Student: The target is a thioesterase from Helicobacter, possibly just one domain of it.

Its sequence: MEDNKEQTNIELMTCTALKSDLCGVILNHTEEEILTKFTPTKQMICDEDNLIHSGFIFNAANYAAMCLVNQPFSVTIGSEVEFLAPLEFEQEMHFVGVIKQSNNKKYEVRVIGNLLDIKIFEATFYIAIFDKQLFKLNFQE

The starting antibody Fv: VH: QVQLQESGPGLVKPSQTLSLTCTVSGYSITSGFSWNWIRQHPGKGLEWIGYIGPRGSTKYNPSLKSRVTISRDTSKNQFSLKLSSVTAADTAVYYCARGAGPFTYWGQGTLVTVSS VL: DVVMTQSPLSLPVTLGQPASISCRSSQSLLYNGEYNNLEWFQQRPGQSPRLLIYGGSSRLSGVPDRFSGSGSGTDFTLKISRVEAEDVGVYYCYQSLQLPYTFGQGTKLEIK

This is the structural model for those sequences.
Amino acid sequence: MEDNKEQTNIELMTCTALKSDLCGVILNHTEEEILTKFTPTKQMICDEDNLIHSGFIFNAANYAAMCLVNQPFSVTIGSEVEFLAPLEFEQEMHFVGVIKQSNNKKYEVRVIGNLLDIKIFEATFYIAIFDKQLFKLNFQE
Amino acid sequence: QVQLQESGPGLVKPSQTLSLTCTVSGYSITSGFSWNWIRQHPGKGLEWIGYIGPRGSTKYNPSLKSRVTISRDTSKNQFSLKLSSVTAADTAVYYCARGAGPFTYWGQGTLVTVSS
Amino acid sequence: DVVMTQSPLSLPVTLGQPASISCRSSQSLLYNGEYNNLEWFQQRPGQSPRLLIYGGSSRLSGVPDRFSGSGSGTDFTLKISRVEAEDVGVYYCYQSLQLPYTFGQGTKLEIK
């Protein structure tokens, strides 16, 4: 009689080609939530004042949401986003993602981005689940 | 600022149920992280008891699974531990902690003694 | 269960000298080839545990830079470059890769 040991940090089934210096590192990943750490690189700096371009913050948040859903053939189809404070190069963010609603075709994921314990980013991501045939639809004509 | 504080009786009689509550301020227990109970036996190390997640799912240490329940009251931003059928072996300092991997915030701890 | 083994269990150190604590896990703690689910905690006398290092080597904000963590997979080390009086206490390694989460036995650091 053997019991399977339950694991946290669920094996990824999506986003497997992405690199941690672009999107962040997964610190914890369960069925309910994901925690990532995003460390900006110098290539992400906008200007002389060391501010990080908000598109990279969005990218890291979307990575957290997509990995939490963890479905092959899933795509972010929409989002509602607020950038509440800037991020500087010397600073790191943590993203916490939680599934708010789901069915067999789509997920709604809430993502909060924190600098230390201060919320500086929040978003809702809408992620659709497609079958494999999606890749073959666009070039019949 | 995130703070966690344990409360509950410090003395419990054998065969009774140990009941503790952790009050969380500065962060909503439904917004993320795991909300953990950990204990430290006299002269021994630390033992993870279990957690409750932001959507209310629970995970328990298999060594305690038949006797442990972790629950929450989201309106009070609290989560609680019940450990049934206690013996002297359950005497320990009990901590609540916020985790999701690393335990970044801990309560002060509360000593619970199981004695006749 | 993942077994976490620390050595030494007792570590007397002269003020100002370095200290080193070893932790070995019975299984690799490396997740996705990128992140070690290994943390180091300090527990000063009469206090709650305090996180020092996460991910094997990442120092938490506010932790003095004399503390450093290294290692990967199954073998990890916590180093204190110059021990100060406030460093007295018990140090624990901890894994959060698999349930149940497990701690090492602790290493008691004392000033001799």

Tutor: Nothing here is measured in a lab; both the structures and the effects of each change are computer predictions.

Student: I number each chain sequentially, with H: for heavy, L: for light and no prefix for the target. What does H:Pro102→Ile/L:Ser61→Gly do?

Tutor: Predicted binding is improved, and this becomes the working design. H:Pro102, in CDR-H3, has no lasting target contact, whereas isoleucine rests against Leu27, a natural hydrophobic pairing. L:61, in CDR-L2, makes no stable contact either way. The isoleucine is the more plausible cause, though the two replacements are not separated.

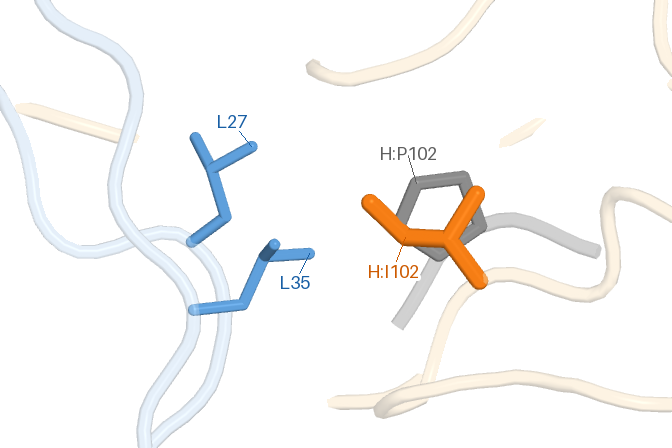
H:Pro102→Ile near Leu27 and Leu35, with the old side chain gray, the new one orange and target residues blue. Throughout, dashed lines are the polar contacts of just the one model drawn; a bond that most other predictions lack is treated as absent in the text.

Student: What about H:Tyr60→Phe/L:Tyr101→Trp?

Tutor: That ranks lower, so neither is kept. In CDR-L3, tryptophan preserves the tyrosine's packing on Thr8 and adds a hydrogen bond to it. H:60, in CDR-H2, goes from no regular contact to grazing Asn4. Elsewhere H:Ala100 loses its packing on Asn28, which may outweigh the new bond.

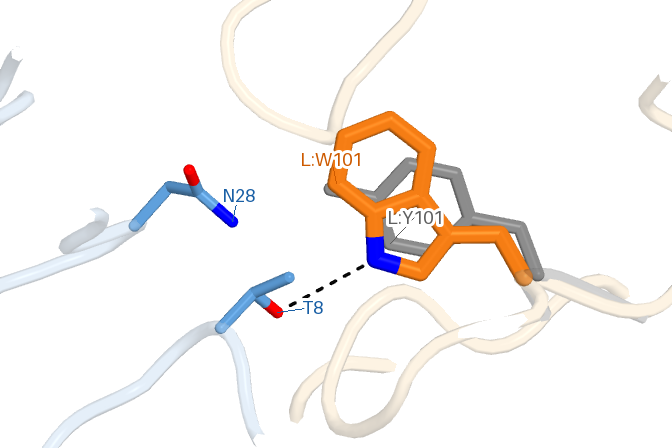
L:Tyr101→Trp with Thr8 and Asn28.

Student: And L:Tyr35→Met/L:Leu97→Lys?

Tutor: The design is much less likely to bind, by the model. L:Tyr35, in CDR-L1, covers Val25 and Leu27 on a target strand, while methionine reaches only Leu27. In CDR-L3, lysine retains backbone bonding to Thr8 but gives up the leucine's packing on Asn9. H:Arg55 also lets go of Glu32. Either replacement could be responsible.

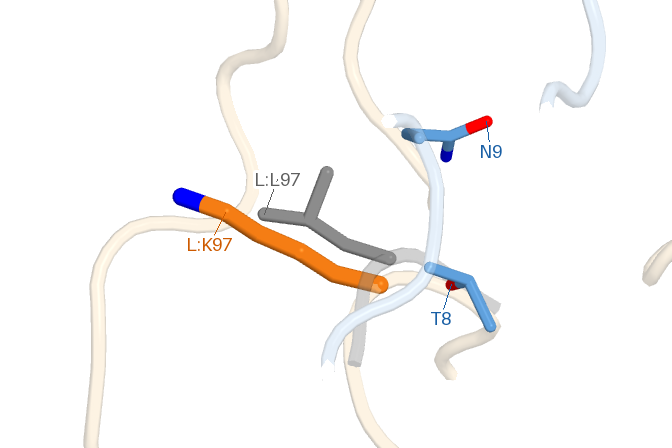
L:Leu97→Lys beside Thr8 and Asn9.

Student: How does L:Tyr31→Ile/L:Ser58→Asp fare?

Tutor: It comes out far behind in the prediction. L:Tyr31, in CDR-L1, lies against Asn9 and Ile26 and hydrogen-bonds to the Ile10 backbone. Isoleucine, shorter and without a hydroxyl, keeps only Asn9. In CDR-L2, aspartate turns a faint contact with Lys37 into a salt bridge, which apparently cannot make up for the tyrosine.

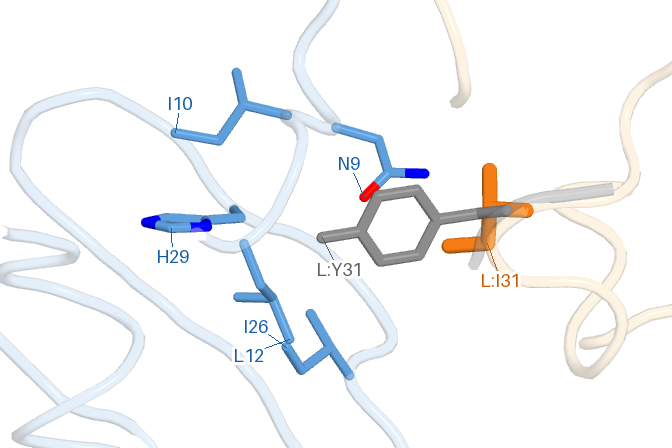
L:Tyr31→Ile among Asn9, Ile10, Leu12, Ile26 and His29.

Student: What happens with L:Tyr35→Leu alone?

Tutor: Predicted binding is sharply reduced. Leucine still touches Val25 and Leu27, as tyrosine does, and H:Arg98 even gains a salt bridge with Asp117. The contacts do not explain this drop, but it shows that matching a hydrophobic patch with a hydrophobic side chain is not always enough.

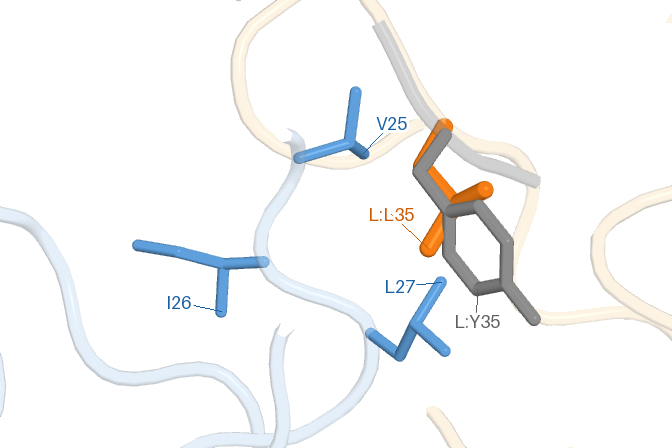
L:Tyr35→Leu next to Val25, Ile26 and Leu27.

Student: Next, H:Ala100→Val/L:Leu97→Arg?

Tutor: This ranks higher, and both join the working design. In CDR-H3, alanine sits against Asn28 and Leu35; valine's extra methyl groups reach Glu33 as well. Arginine at L:97 exchanges a backbone bond to Thr8 and packing on Asn9 for hydrogen bonds with Asn9. New bonds also link H:Ser34 to Glu33 and L:Tyr31 to His29, although a few light-chain contacts with Thr8 and Asn9 disappear. A snugger fit around Glu33 may help, but the pair shares the credit.

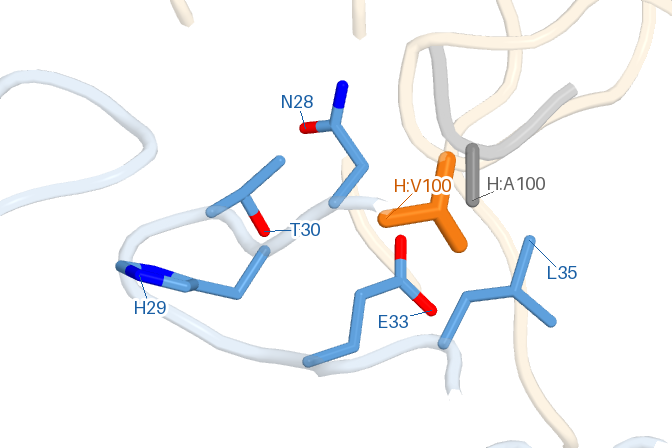
H:Ala100→Val with Asn28, Thr30, Glu33 and Leu35.

Student: What does L:Tyr35→Phe/L:Pro100→Arg give?

Tutor: A design that is less likely to bind, by the model. Phenylalanine keeps the packing on Val25 and Leu27, and L:100, in CDR-L3, has no persistent target contact before or after. However, H:Val100 loses Glu33 and Leu35, and L:Tyr31 loses His29, while other hydrogen bonds form. Removing either the hydroxyl or the loop's rigid proline might shift the fit.

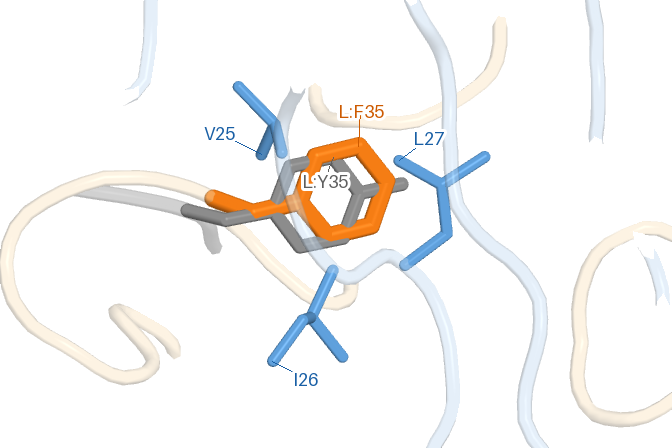
L:Tyr35→Phe alongside Val25, Ile26 and Leu27.

Student: And H:Ser34→Tyr/L:Glu34→Asp?

Tutor: It ranks far lower. H:Ser34, in CDR-H1, hydrogen-bonds to Glu33 through both backbone and side chain. Tyrosine bonds to Thr30 instead and leans on Thr30 and Glu33, while H:Pro54 and H:Val100 lose their packing on Glu33. The ring may be too bulky here. L:34, in CDR-L1, only brushes Ser20 and Val25 with either acid, making it the weaker suspect.

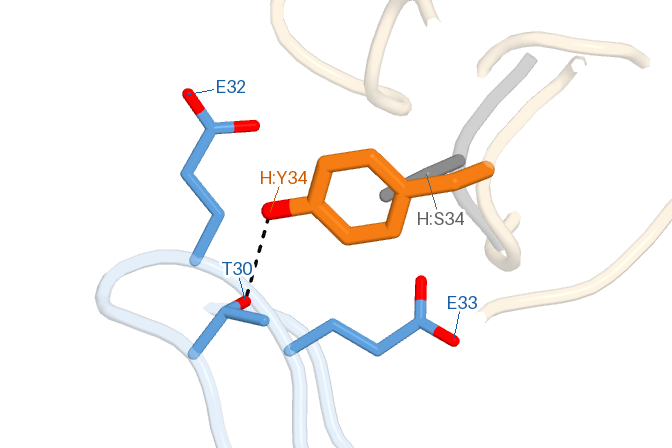
H:Ser34→Tyr near Thr30, Glu32 and Glu33.

Student: What about L:Glu34→Gln by itself?

Tutor: Predicted binding is essentially unchanged, and the working design keeps glutamate. Glutamine skims Ser20 and Val25 just as lightly, and L:Asn32 picks up packing on Leu12. The negative charge seems to matter little at this edge of the interface.

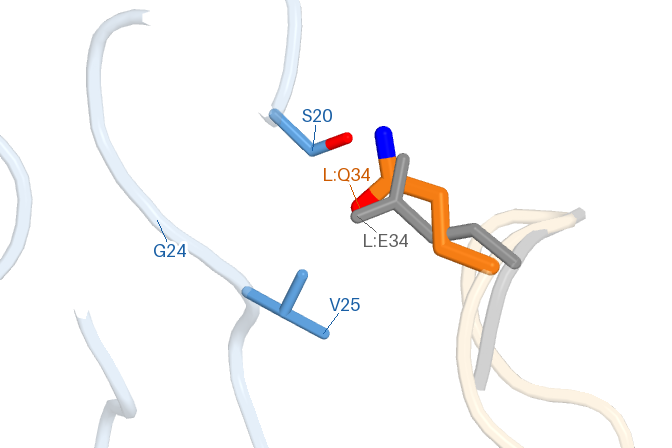
L:Glu34→Gln with Ser20, Gly24 and Val25.

Student: Then H:Phe33→Lys/L:Glu34→Gln?

Tutor: That falls far behind in the prediction, and the model cannot place the antibody with confidence. H:Phe33, in CDR-H1, rests on Val96 and bonds through its backbone to Glu33. Since the glutamine is neutral alone, the lysine is the likely cause. A flexible, charged chain is probably a poor substitute for a ring against hydrophobic Val96.

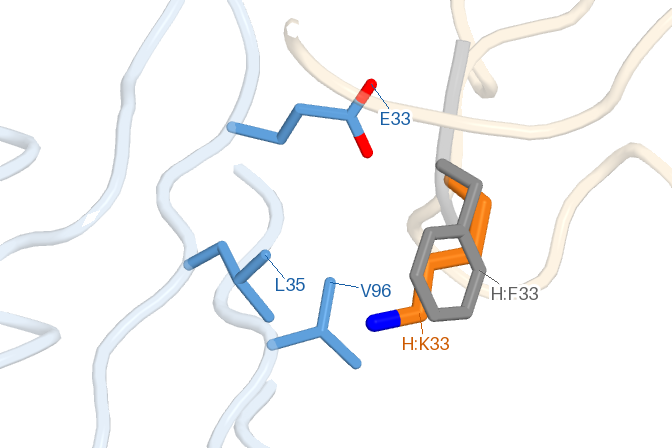
H:Phe33→Lys, with the variant laid onto the earlier design's pose, near Glu33, Leu35 and Val96.

Student: How about H:Ile102→Trp?

Tutor: By the model, it is far less likely to bind. Isoleucine meets Leu27, but tryptophan lies against Leu35 and His94 instead. Hydrogen bonds from H:Ser34 to Glu33, L:Tyr31 to His29 and L:Tyr54 to Lys37 vanish, though other contacts appear. The large ring seems to be accommodated only by reseating the antibody.

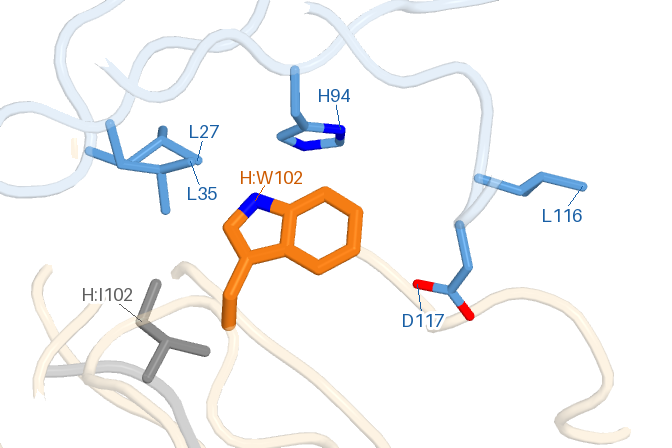
H:Ile102→Trp, with the old binder laid onto the new pose, among Leu27, Leu35, His94, Leu116 and Asp117.

Student: And H:Ser34→Arg/L:Tyr35→Asn?

Tutor: Predicted binding is greatly reduced, with no reliable placement from which to read new contacts. The pair removes both the serine that bonds to Glu33 and the ring over Val25 and Leu27. Arginine could in principle pair with a glutamate, but like tyrosine it may be too large for H:34. The asparagine may contribute too.

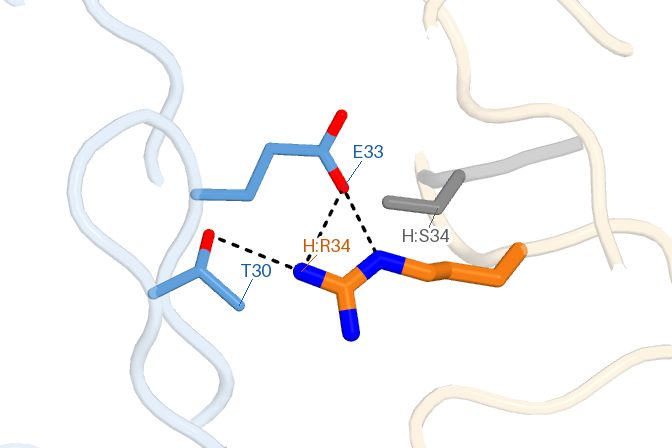
H:Ser34→Arg beside Thr30 and Glu33.

Student: What does L:Tyr35→Lys do?

Tutor: It ranks about level, so the tyrosine stays. Lysine keeps Val25, loses Leu27 and brings its charge close to the similarly charged Lys37. Meanwhile L:Tyr31 gains packing on Ile10 and Glu11, and L:Asn32 gains a backbone bond to Glu11, which may compensate. So a ring is not essential at L:35, although why lysine is tolerated and leucine is not remains unclear.

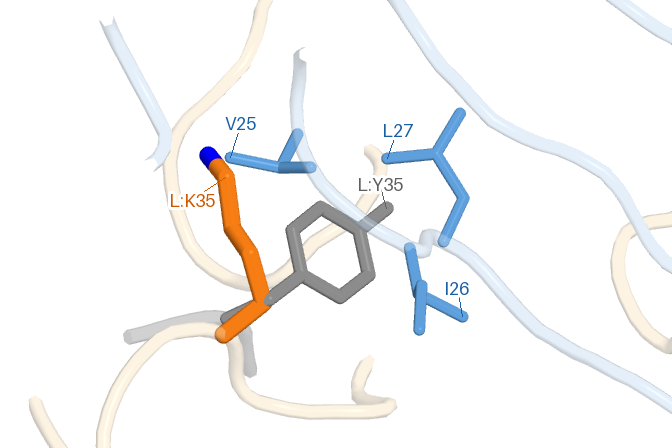
L:Tyr35→Lys by Val25, Ile26 and Leu27.

Student: What about H:Trp35→Gly?

Tutor: It comes out ahead in the prediction and enters the working design. Neither residue at this CDR-H1 position holds a contact with the target. The gains lie elsewhere: H:Gly56 bonds through its backbone to Glu32, H:Ser57 settles against Glu31, and L:Ser58 hydrogen-bonds to Lys37. Removing the bulky side chain may let the loops adjust. The ranking does not tell us whether the antibody folds as stably.

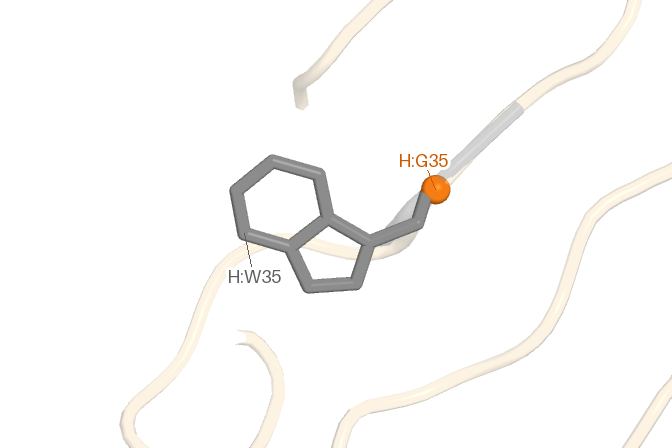
H:Trp35→Gly, with no target residue close enough to be drawn.

Student: And H:Ile102→Val?

Tutor: The design ranks lower. By now the isoleucine touches Leu27 and Leu35 only lightly, and valine, one carbon smaller, just grazes Asn28. Some hydrogen bonds form elsewhere, but in CDR-H2, H:Tyr51 loses Thr30 and Glu31, and H:Ser57 loses its packing on Glu31. Taken with tryptophan, this suggests that size at H:102 helps set how the antibody sits.

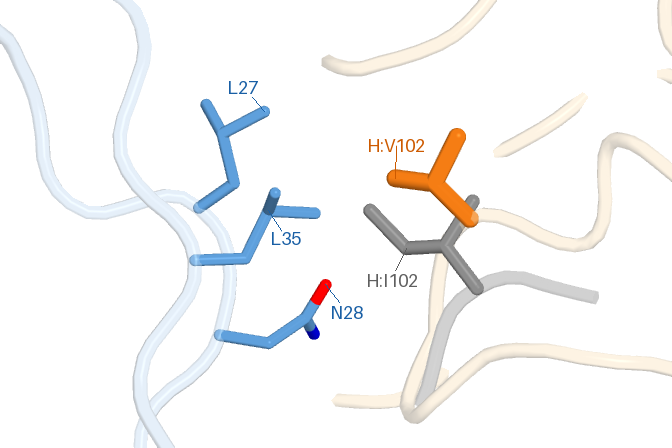
H:Ile102→Val near Leu27, Asn28 and Leu35.

Student: What happens on reverting with H:Val100→Ala?

Tutor: Predicted binding drops steeply. Alanine still meets Asn28 and Glu33, and adds a backbone bond to Asn28, but no longer reaches Leu35. The H:Gly56 bond to Glu32 goes, as do the H:Ser57 packing and H:Lys59 salt bridge with Glu31. This single replacement isolates the valine's value, which probably lies in filling the space toward Leu35 and steadying the heavy chain.

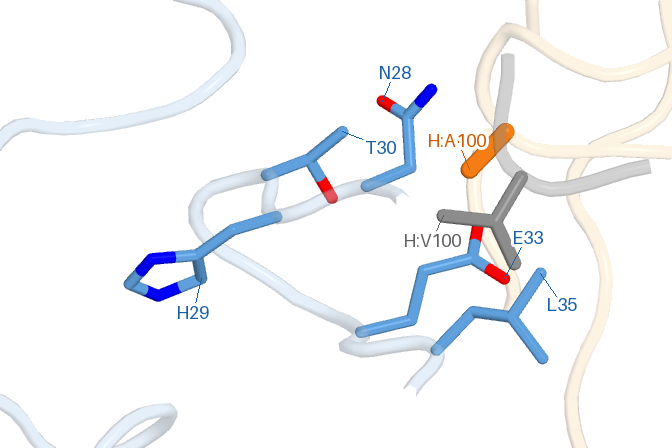
H:Val100→Ala among Asn28, Thr30, Glu33 and Leu35.

Student: And H:Val100→Ala/H:Gly101→Ser?

Tutor: That also ranks far below the working design. Where glycine hardly reaches Asn28, serine packs and hydrogen-bonds there. But alanine now only skims Asn28, Thr30 and Glu33, and H:Tyr51 and H:Ser57 lose packing or bonds at Thr30 and Glu31. The serine does not make up for the missing valine, and its effect alone is unknown.

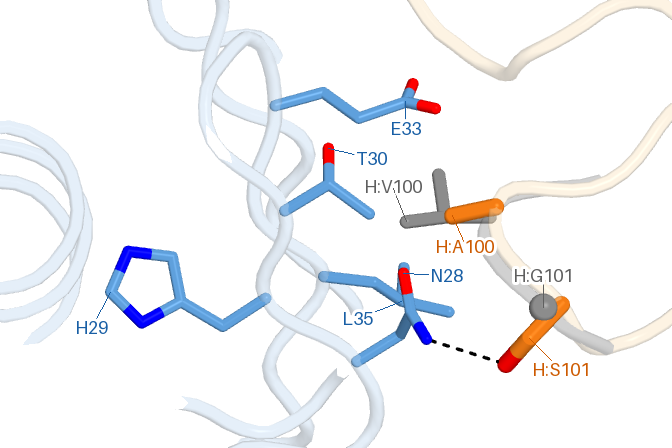
H:Val100→Ala/H:Gly101→Ser with Asn28, His29, Thr30, Glu33 and Leu35.

Student: Which design is best overall?

Tutor: The one carrying H:Trp35→Gly/H:Ala100→Val/H:Pro102→Ile/L:Ser61→Gly/L:Leu97→Arg. It ranks far above the start, and its interface is predicted with confidence.

Its sequence: VH: QVQLQESGPGLVKPSQTLSLTCTVSGYSITSGFSGNWIRQHPGKGLEWIGYIGPRGSTKYNPSLKSRVTISRDTSKNQFSLKLSSVTAADTAVYYCARGVGIFTYWGQGTLVTVSS VL: DVVMTQSPLSLPVTLGQPASISCRSSQSLLYNGEYNNLEWFQQRPGQSPRLLIYGGSSRLGGVPDRFSGSGSGTDFTLKISRVEAEDVGVYYCYQSRQLPYTFGQGTKLEIK

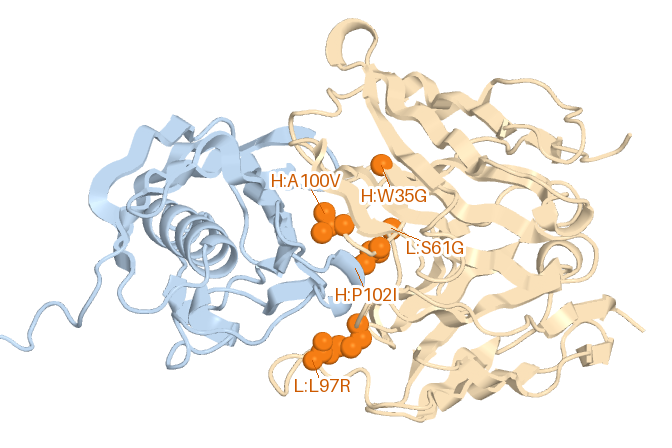
The whole final complex, with the target pale blue, the binder pale orange and side chains that differ from the start as orange spheres.

Student: So what does this target want from a binder?

Tutor: The predictions favor a heavy chain that grips Glu31, Glu32 and Glu33 with polar contacts, from H:Tyr51, H:Ser57, H:Lys59, nearby backbone and a small hydrogen-bonding serine at H:34. Around these they favor well-sized hydrophobic groups: phenylalanine at H:33 against Val96, valine at H:100 reaching Leu35, and isoleucine at H:102 near Leu27. Away from the contact surface, glycine is preferred to tryptophan at H:35.

On the light chain, they favor tyrosine at L:31, which both packs and hydrogen-bonds between Asn9, Ile10, Ile26 and His29. Arginine at L:97 bonds to Asn9, though its own contribution is not isolated. Tyrosine suits L:35 over Val25 and Leu27, with lysine about equal, and L:34 accepts glutamate or glutamine.

The predictions argue against lysine at H:33, alanine at H:100, valine or tryptophan at H:102, leucine at L:35 and, on the evidence of paired replacements, bulk at H:34. They also argue against judging a replacement by one new hydrogen bond or salt bridge, since such gains repeatedly come with lost contacts elsewhere and a lower rank.